# Changing a nanobody against a HicB-like antitoxin

The surface covered by this nanobody (VHH) ran across several strands, their neighboring loops and a helical stretch of a bacterial protein containing a HicB-like antitoxin domain. Both the structures and the binding verdicts came from computation, with nothing measured.

Target sequence: MPERTRAKVLVNLIYDKDYKGYVAEVPQLPGCMSQGKTAEAALKNARKAIRVYLREAGGRRLREVPEVITSQIEVRL

Starting nanobody: QVQLVESGGGLVQAGGSLRLSCAASGSTTISEAVGWYRQAPGKQRELVAAIAYGGRTNYADSVKGRFTLSRDNAKNTVYLQMNSLKPEDTAVYYCNVASSDGYWGQGTQVTVSS

Modelled complex:
């Protein structure tokens, strides 16, 4: 049995007023994009797009991408 | 599911330009993100760029600044404008919806001579 392969991939969701739904972008995989009418649909479609991307590149591109940490801070204006 | 047909490929000298088209067949509207992919001889297929329904774009690092995606939703067509072409851009180019189930069209050949 082949070993299970898993990867954590950062996905940004951007609301698109013209589409009235979400665009999913994958900063760690340049050019990788999907969309869906709900956040959950956009993420489901992103998972499919990521799998196509990684299958075509054989997983090597993910190892070359630095790990990303996302944080929130509060700034008094 | 939407079937997409590629066209506009050809032979061009390095530094030249080509515009590829990706059109839906039948009466179905393209309401999803569309990606362009390419496969050079002996290499795996790679994603080049993608465009969302509302026009937001994202590009692979190798083509940023040289390739521009646009779409005409009224014509159900996506365009890939390729400028400053290099021999390394030689490949068969495919368009597909971003969530495709592995269907691929015939593609359109782009050959960039030095």
């Amino acid at each position: 049995m082949p070993e299970r392969t898993r990867a954590k991939v950062l996905v940004n969701l951007i609301y698109d007023k013209d589409y009235k739904g979400y665009v999913a972008e994958v900063p760690q995989l340049p050019g990788c994009m999907s969309q869906g009418k709900t956040a959950e649909a956009a993420l489901k479609n992103a998972r499919k797009a990521i799998r196509v991307y990684l299958r075509e590149a054989g997983g090597r591109r993910l190892r070359e991408v630095p790990e990303v940490i996302t944080s929130q801070i509060e700034v008094r204006l | 599911q939407v079937q997409l047909v590629e066209s506009g490929g050809g032979l061009v000298q390095a530094g030249g330009s080509l515009r590829l088209s990706c059109a839906a067949s039948g009466s179905t509207t393209i309401s999803e993100a569309v990606g362009w992919y390419r496969q050079a001889p002996g290499k795996q297929r790679e994603l080049v760029a993608a465009i969302a329904y509302g026009g937001r774009t994202n590009y692979a690092d190798s083509v940023k600044g040289r390739f521009t995606l646009s779409r005409d939703n009224a014509k159900n067509t996506v365009y890939l404008q390729m400028n400053s072409l290099k021999p390394e851009d030689t490949a068969v180019y495919y368009c597909n919806v971003a969530s495709s189930d592995g269907y691929w069209g015939q593609g359109t050949q782009v050959t960039v001579s030095s």

Each round changed the template, meaning the best design up to that point. Numbering runs sequentially along each chain rather than following an antibody scheme.

## Round 1: Thr29Lys

Thr29, in the binder's CDR1, had no stable contact with the target. Placed in the template, Thr29Lys seemed inconsequential for predicted binding. Lysine found no partner either, which probably explained why the added charge mattered so little. The template stayed as it was.

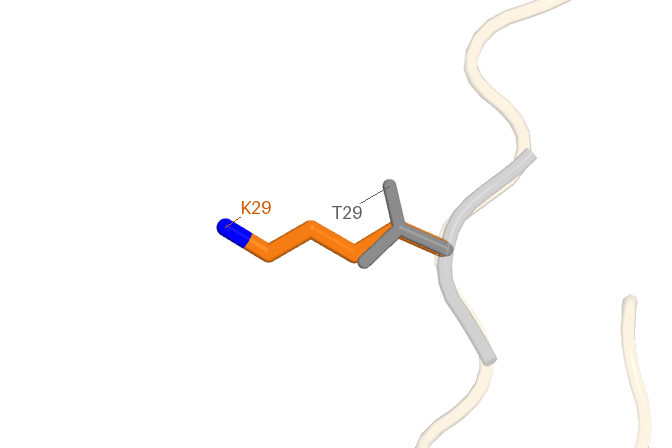
Thr29Lys, with the old side chain gray and the new one orange; target residues, blue in these close-ups, are too distant to appear. Here and below, any dashes link polar atoms that lie close in one sampled model; the discussion ignores those that don't recur across predictions.

## Round 2: Ile51Leu, Tyr59Phe and Ser100Gly

In CDR2, Ile51 grazed the target's Met33, and Tyr59 its Pro30 and Gly31. Ser100 in CDR3 brushed target Val52. The variant's predicted affinity stayed about level with the template's. The replacements kept those faint contacts, although binder Ala98 stopped packing on target Ser34. Neither lost hydroxyl appeared essential, and nothing was carried forward.

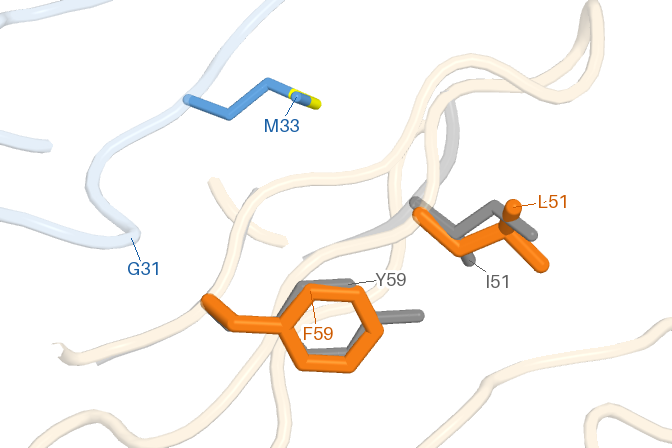
Tyr59Phe and Ile51Leu beside target Gly31 and Met33.

## Round 3: Ile30Leu and Glu32Asp

Within CDR1, Ile30 had no steady partner and Glu32 only skimmed target Gln35. With these changes, modelled binding was essentially unaffected. Leu30 remained free and Asp32 still skimmed Gln35, as might be expected of conservative swaps at the periphery. Binder Ala33 lost its backbone hydrogen bond to Gln35 without evident cost. The template was retained.

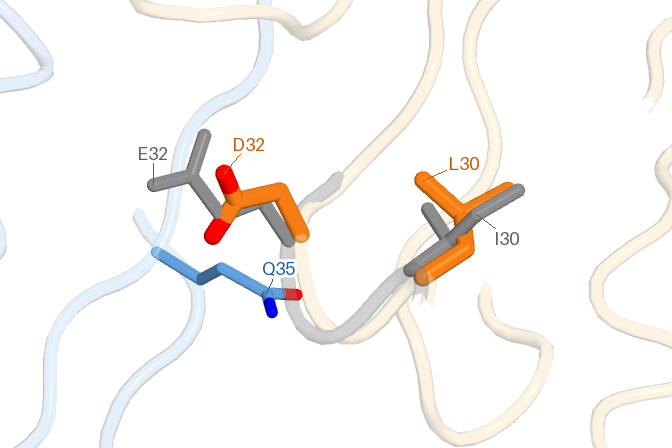
Glu32Asp and Ile30Leu with target Gln35.

## Round 4: Tyr53Arg, Asn58Gln and Ala98Ile

The binder's Tyr53 (CDR2) packed on target Tyr19 and made a backbone hydrogen bond to Gln35. Asn58 (CDR2) lay against target Gly31 and hydrogen-bonded to its backbone, while Ala98 (CDR3) rested on target Ser34.

Compared with the template, this binder showed a loss of predicted affinity and was dropped. It had no reliable bound structure. Removing the aromatic ring, lengthening the amide or crowding position 98 could each have contributed.

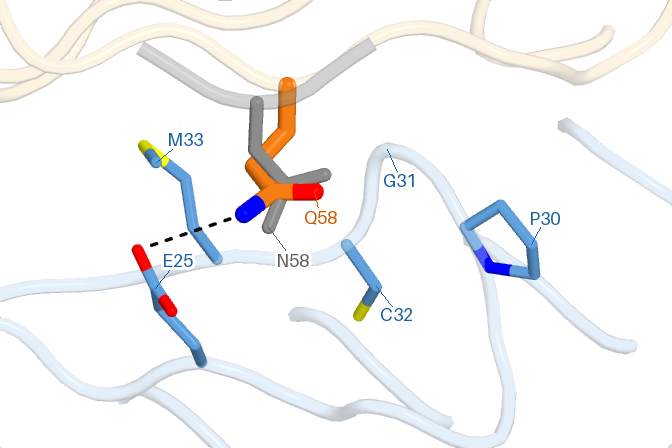
Asn58Gln among target Glu25, Pro30, Gly31, Cys32 and Met33.

## Round 5: Ala50Tyr and Ile51Met

In CDR2, Ala50 packed directly on target Met33, which Ile51 touched lightly. The pair seemed unfavorable to predicted binding and was not kept. No convincing complex emerged. A tyrosine may have been too large for the space a methyl group had filled, though Ile51Met could also have played a part.

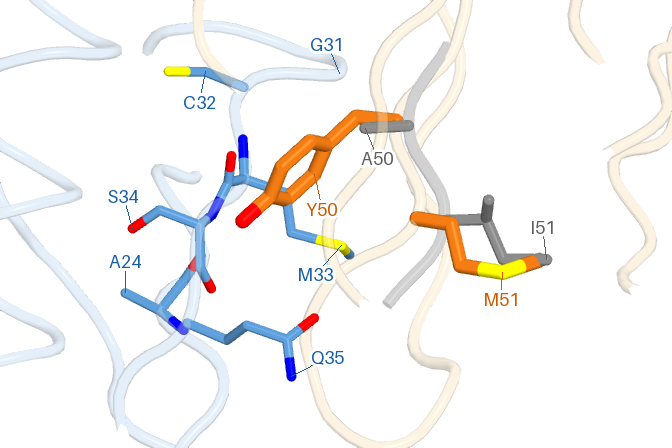
Ala50Tyr and Ile51Met laid onto the earlier design's pose, around target Gly31 through Gln35.

## Round 6: Ser31Gly, Arg56Asn and Thr57Val

Ser31 (CDR1) brushed the target's Tyr19 and Gln35. In CDR2, Arg56 packed on target Ile14 and Glu25 and formed a salt bridge with the latter, while Thr57 grazed Glu25 and Met33.

The variant's computed affinity sank below the template's, so it was set aside. Its pose was uncertain. Short, neutral asparagine could not replace arginine's reach or charge, making that change a likely but unproven cause.

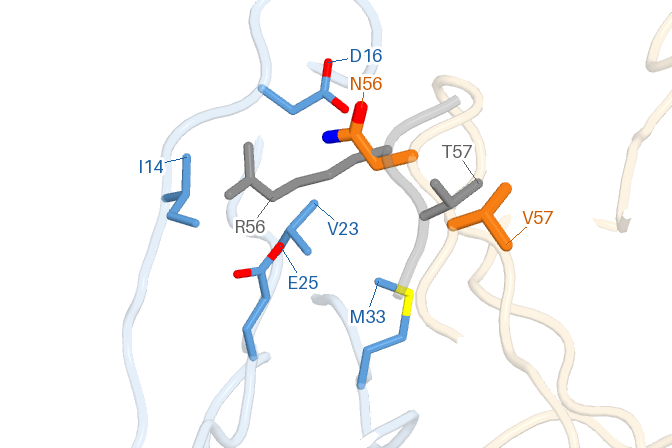
Arg56Asn and Thr57Val near target Ile14, Asp16, Val23, Glu25 and Met33.

## Round 7: Ala52Asn

Ala52, in CDR2, packed on target Val23. With Ala52Asn, predicted binding improved, and the variant became the template.

Asparagine kept the Val23 contact and added hydrogen bonds to target Asp16 and Gln35. Its small amide apparently reached polar partners that alanine could not use. Elsewhere, binder Ser99 gained packing on target Lys48, while binder Ala33 lost its backbone bond to Gln35 and Ala98 its packing on Ser34.

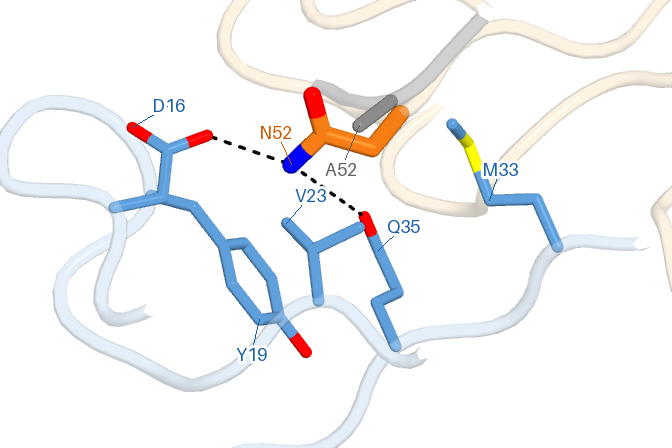
Ala52Asn surrounded by target Asp16, Tyr19, Val23, Met33 and Gln35.

## Round 8: Ala98Val

By now, Ala98 in CDR3 merely grazed target Met33. Relative to the template, the binder carrying Ala98Val showed a gain in predicted affinity. Valine packed on target Ser34, suggesting that its extra methyl groups filled a small gap. The change was carried forward.

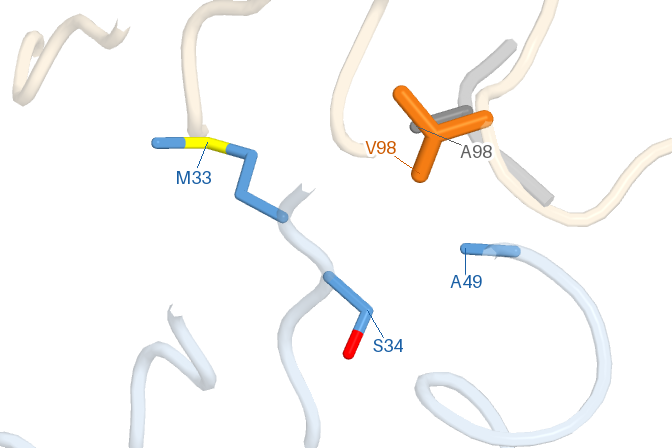
Ala98Val with target Met33, Ser34 and Ala49.

## Round 9: Ser99Val and Gly102Arg

In CDR3, Ser99 lay against Lys48 on the target's helix, and Gly102 had no stable contact. Together, the changes seemed favorable to modelled binding, and both entered the template.

Val99 packed on target Asn45 as well as Lys48, whereas Arg102 found no partner. Binder Val98 now reached target Ala49, and binder Asp101 packed on target Glu56 despite their like charges. Closer packing along the helix was a plausible explanation, but neither change was tested alone.

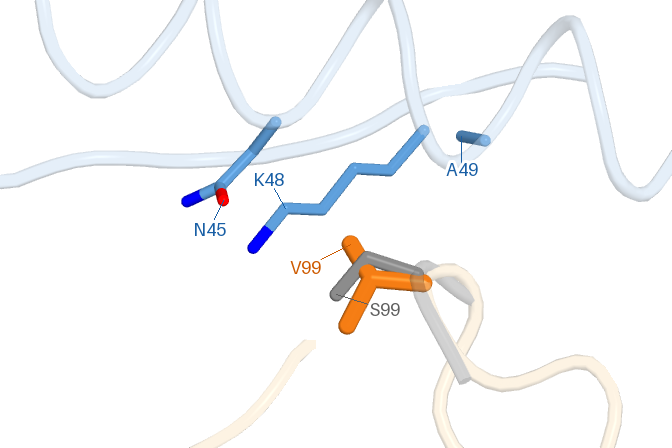
Ser99Val next to target Asn45, Lys48 and Ala49.

## Round 10: Thr28Glu

Thr28 in CDR1 made no lasting contact with the target. The Thr28Glu variant's predicted affinity remained close to the template's, and it was not adopted. Glutamate also stayed out of contact, presumably facing solvent. Binder Val98 lost its packing on target Ala49 with no apparent penalty.

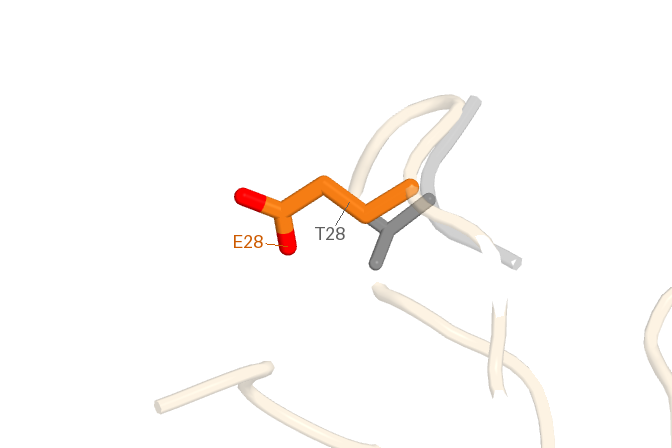
Thr28Glu, with no target residue near enough to draw.

## Round 11: Ser31Thr

Ser31 in CDR1 now made a backbone hydrogen bond to target Gln35. With Ser31Thr, computed binding was largely unaffected. Threonine kept the same bond, which evidently tolerated the added methyl group. The template kept serine.

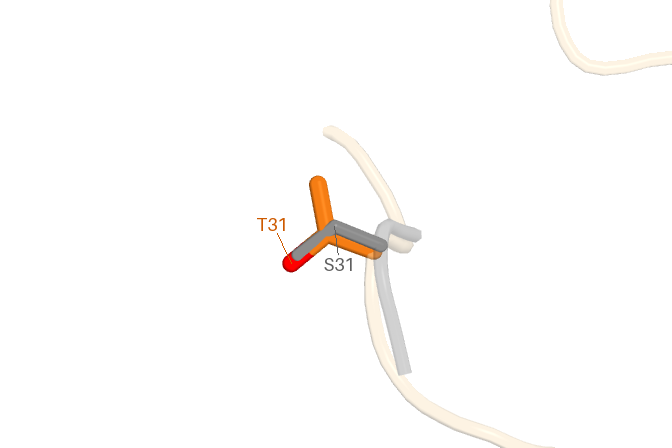
Ser31Thr, shown without target residues because none is close enough to draw.

## Round 12: Ile30Leu, Thr57Ala and Val99Ile

Ile30 (CDR1) had no steady partner, Thr57 (CDR2) brushed target Met33, and Val99 (CDR3) packed on target Asn45 and Lys48. Against the template, this binder showed a gain in predicted affinity, and all three changes were kept.

Each replacement had the same partners as before, if any. Binder Asn58 gained a hydrogen bond to target Glu25, while Asn52 lost its bond to Gln35 and Val98 its packing on Ala49. The larger Ile99 or the new bond may have helped, but the contacts did not single out a cause.

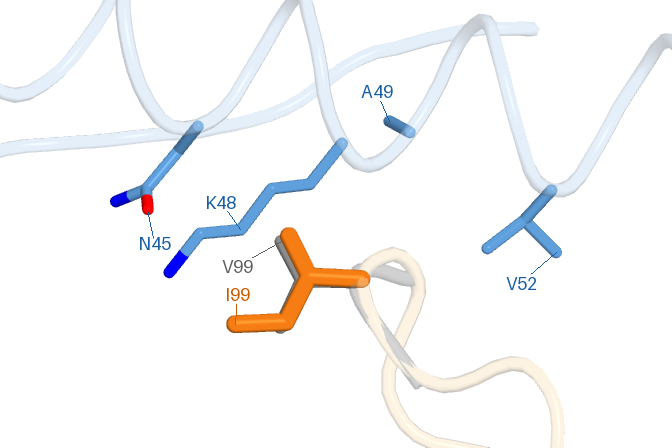
Val99Ile against target Asn45, Lys48, Ala49 and Val52.

## Round 13: Asn52His and Gly54Leu

In CDR2, Asn52 hydrogen-bonded to target Asp16 and packed on Val23, while Gly54 skimmed the target's Asp16, Asp18 and Tyr19. The pair seemed highly unfavorable to predicted binding and was discarded. No dependable pose remained. Histidine may have disrupted the amide's hydrogen bond, or leucine may have crowded a turn suited to glycine.

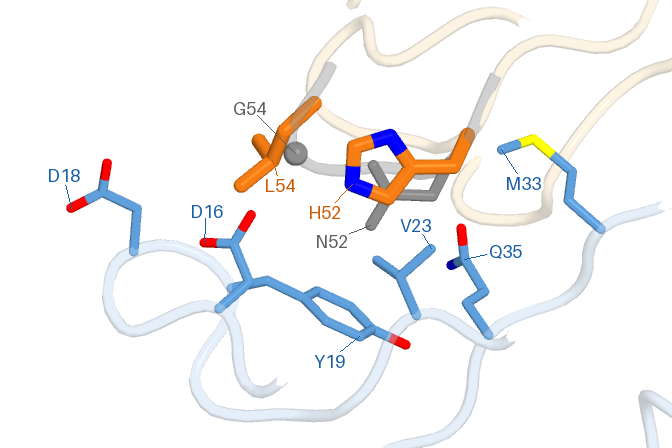
Asn52His and Gly54Leu near target Asp16, Asp18, Tyr19, Val23 and Gln35.

## Round 14: Glu32Lys, Tyr53Thr and Val98Gly

Glu32 (CDR1) grazed target Gln35. Binder Tyr53 (CDR2) retained its Tyr19 packing and backbone bond to Gln35, and Val98 (CDR3) lightly touched the target's Met33, Ser34, Ala49 and Val52.

The variant's predicted affinity fell far below the template's, and it was dropped. It could not be placed reliably on the target. Shrinking positions 53 and 98 probably removed useful packing, although the charge reversal at 32 could not be excluded.

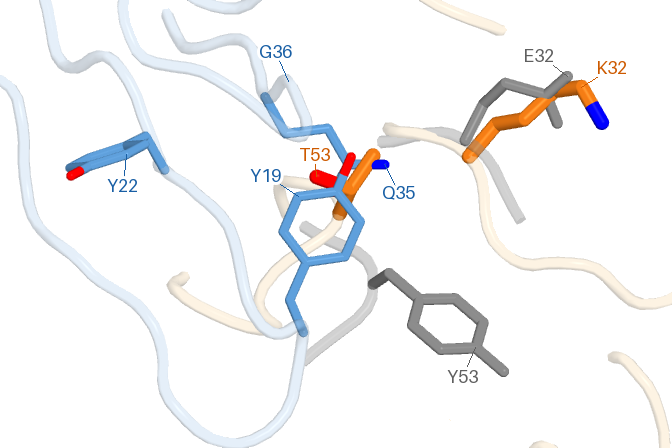
Tyr53Thr and Glu32Lys laid onto the earlier design's pose, with target Tyr19, Tyr22, Gln35 and Gly36.

## Round 15: Val98Phe

Val98 in CDR3 sat loosely among target Met33, Ser34, Ala49 and Val52. With Val98Phe, modelled binding suffered badly, so valine stayed. Phenylalanine did pack on Met33 and Ala49, and the contacts alone did not explain the loss. The ring may have been too bulky for the surrounding interface to sit comfortably.

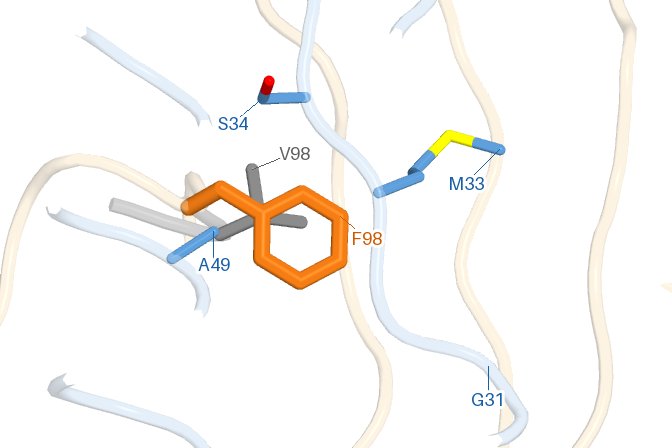
Val98Phe among target Gly31, Met33, Ser34 and Ala49.

## Round 16: Val98Tyr

This change replaced the same CDR3 valine, with its light contacts between the target's strand and helix. Compared with the template, the Val98Tyr binder showed a large loss of predicted affinity and was not kept. No trustworthy pose emerged. Taken with phenylalanine, this suggested too little room for an aromatic ring.

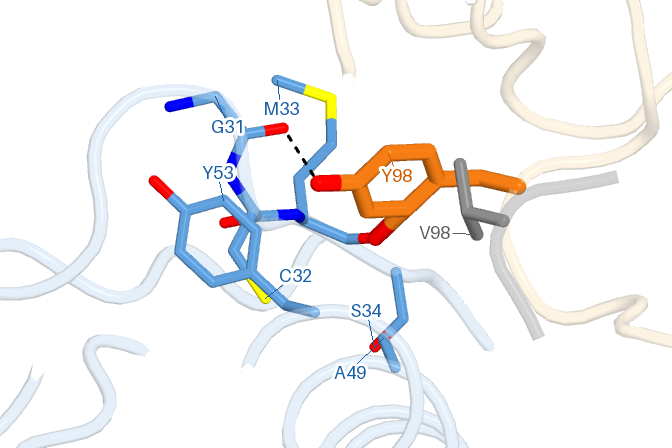
Val98Tyr with target Gly31 through Ser34, Ala49 and Tyr53.

## Round 17: Ile51Leu, Gly54Ser and Asp101Leu

In CDR2, Ile51 brushed target Met33, and Gly54 lay near target Asp16, Asp18 and Tyr19. Asp101 (CDR3) formed a salt bridge with target Arg55 and packed on the like-charged Glu56.

The combination seemed strongly unfavorable to computed binding and was set aside. Its bound arrangement was unresolved. Since Ile51Leu had been tolerated in round 2, suspicion fell more on the new side chain at 54 or the loss of the charge at 101.

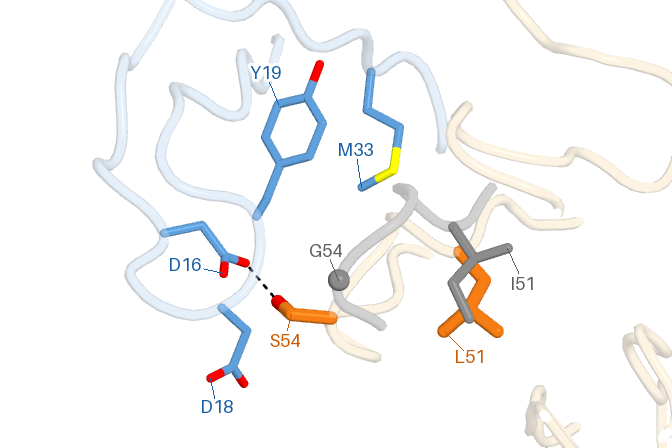
Gly54Ser and Ile51Leu with target Asp16, Asp18, Tyr19 and Met33.

## Round 18: Tyr53Arg, Asn58Thr and Asp101Gly

In CDR2, binder Tyr53 engaged target Tyr19 and Gln35, while Asn58 hydrogen-bonded to target Glu25 and packed on Glu25, Gly31 and Met33. Asp101 in CDR3 paired with target Arg55 and lay against Glu56.

The variant's predicted affinity sank far below the template's, and it was dropped. No credible complex was obtained. The changes removed an aromatic ring, a hydrogen-bonding amide and a salt-bridging charge together, so the blame could not be divided.

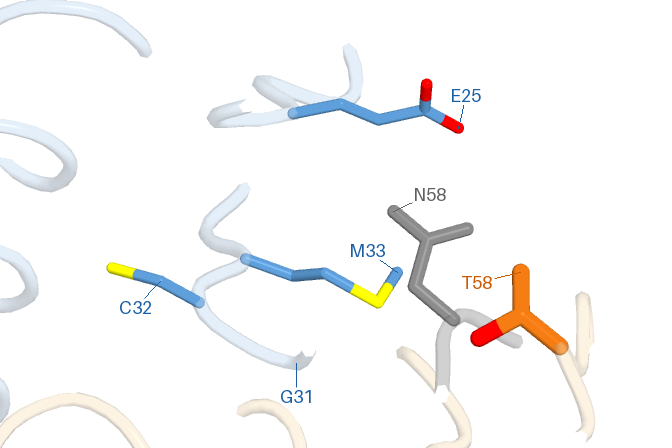
Asn58Thr near target Glu25, Gly31, Cys32 and Met33.

## The best design

The round 12 template finished best, with a confidently modelled interface and far better predicted binding than the start. It carried Ile30Leu, Ala52Asn, Thr57Ala, Ala98Val, Ser99Ile and Gly102Arg.

Final nanobody: QVQLVESGGGLVQAGGSLRLSCAASGSTTLSEAVGWYRQAPGKQRELVAAINYGGRANYADSVKGRFTLSRDNAKNTVYLQMNSLKPEDTAVYYCNVVISDRYWGQGTQVTVSS

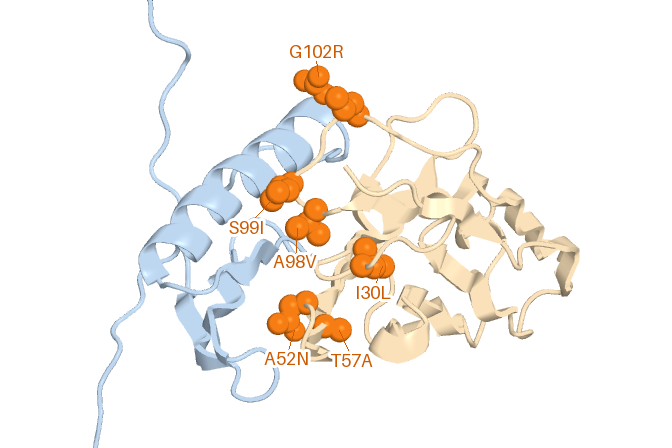
The final complex, with the target pale blue, the binder pale orange and side chains that differ from the start as orange spheres.

## What this target wants from a binder

The predictions most clearly favored asparagine at binder position 52, bonding to target Asp16 while covering Val23, and a compact valine at 98. Each brought a predicted gain on its own. They also leaned toward a branched hydrophobic residue at 99, against target Asn45 and Lys48, though that evidence came from combined changes.

CDR2 carried much of the modelled interface, with small Ala50 on target Met33, aromatic Tyr53 on Tyr19, positive Arg56 at Glu25 and the Asn58 amide also at Glu25. In CDR3, negative Asp101 paired with target Arg55. Every variant replacing one of these, or Gly54, lost predicted affinity, though always alongside other changes. Binder Ser31 and Ala33 met target Gln35, and framework Leu47 covered the target's Gly31, Cys32 and Tyr53, with Tyr37, Gln44 and Asp61 adding further packing.

Changes at binder positions 28 and 29, away from the target, made little predicted difference. The predictions argued firmly against aromatic rings at 98 and, more tentatively, against bulk at 50, any side chain at 54, or giving up the charges at 56 and 101.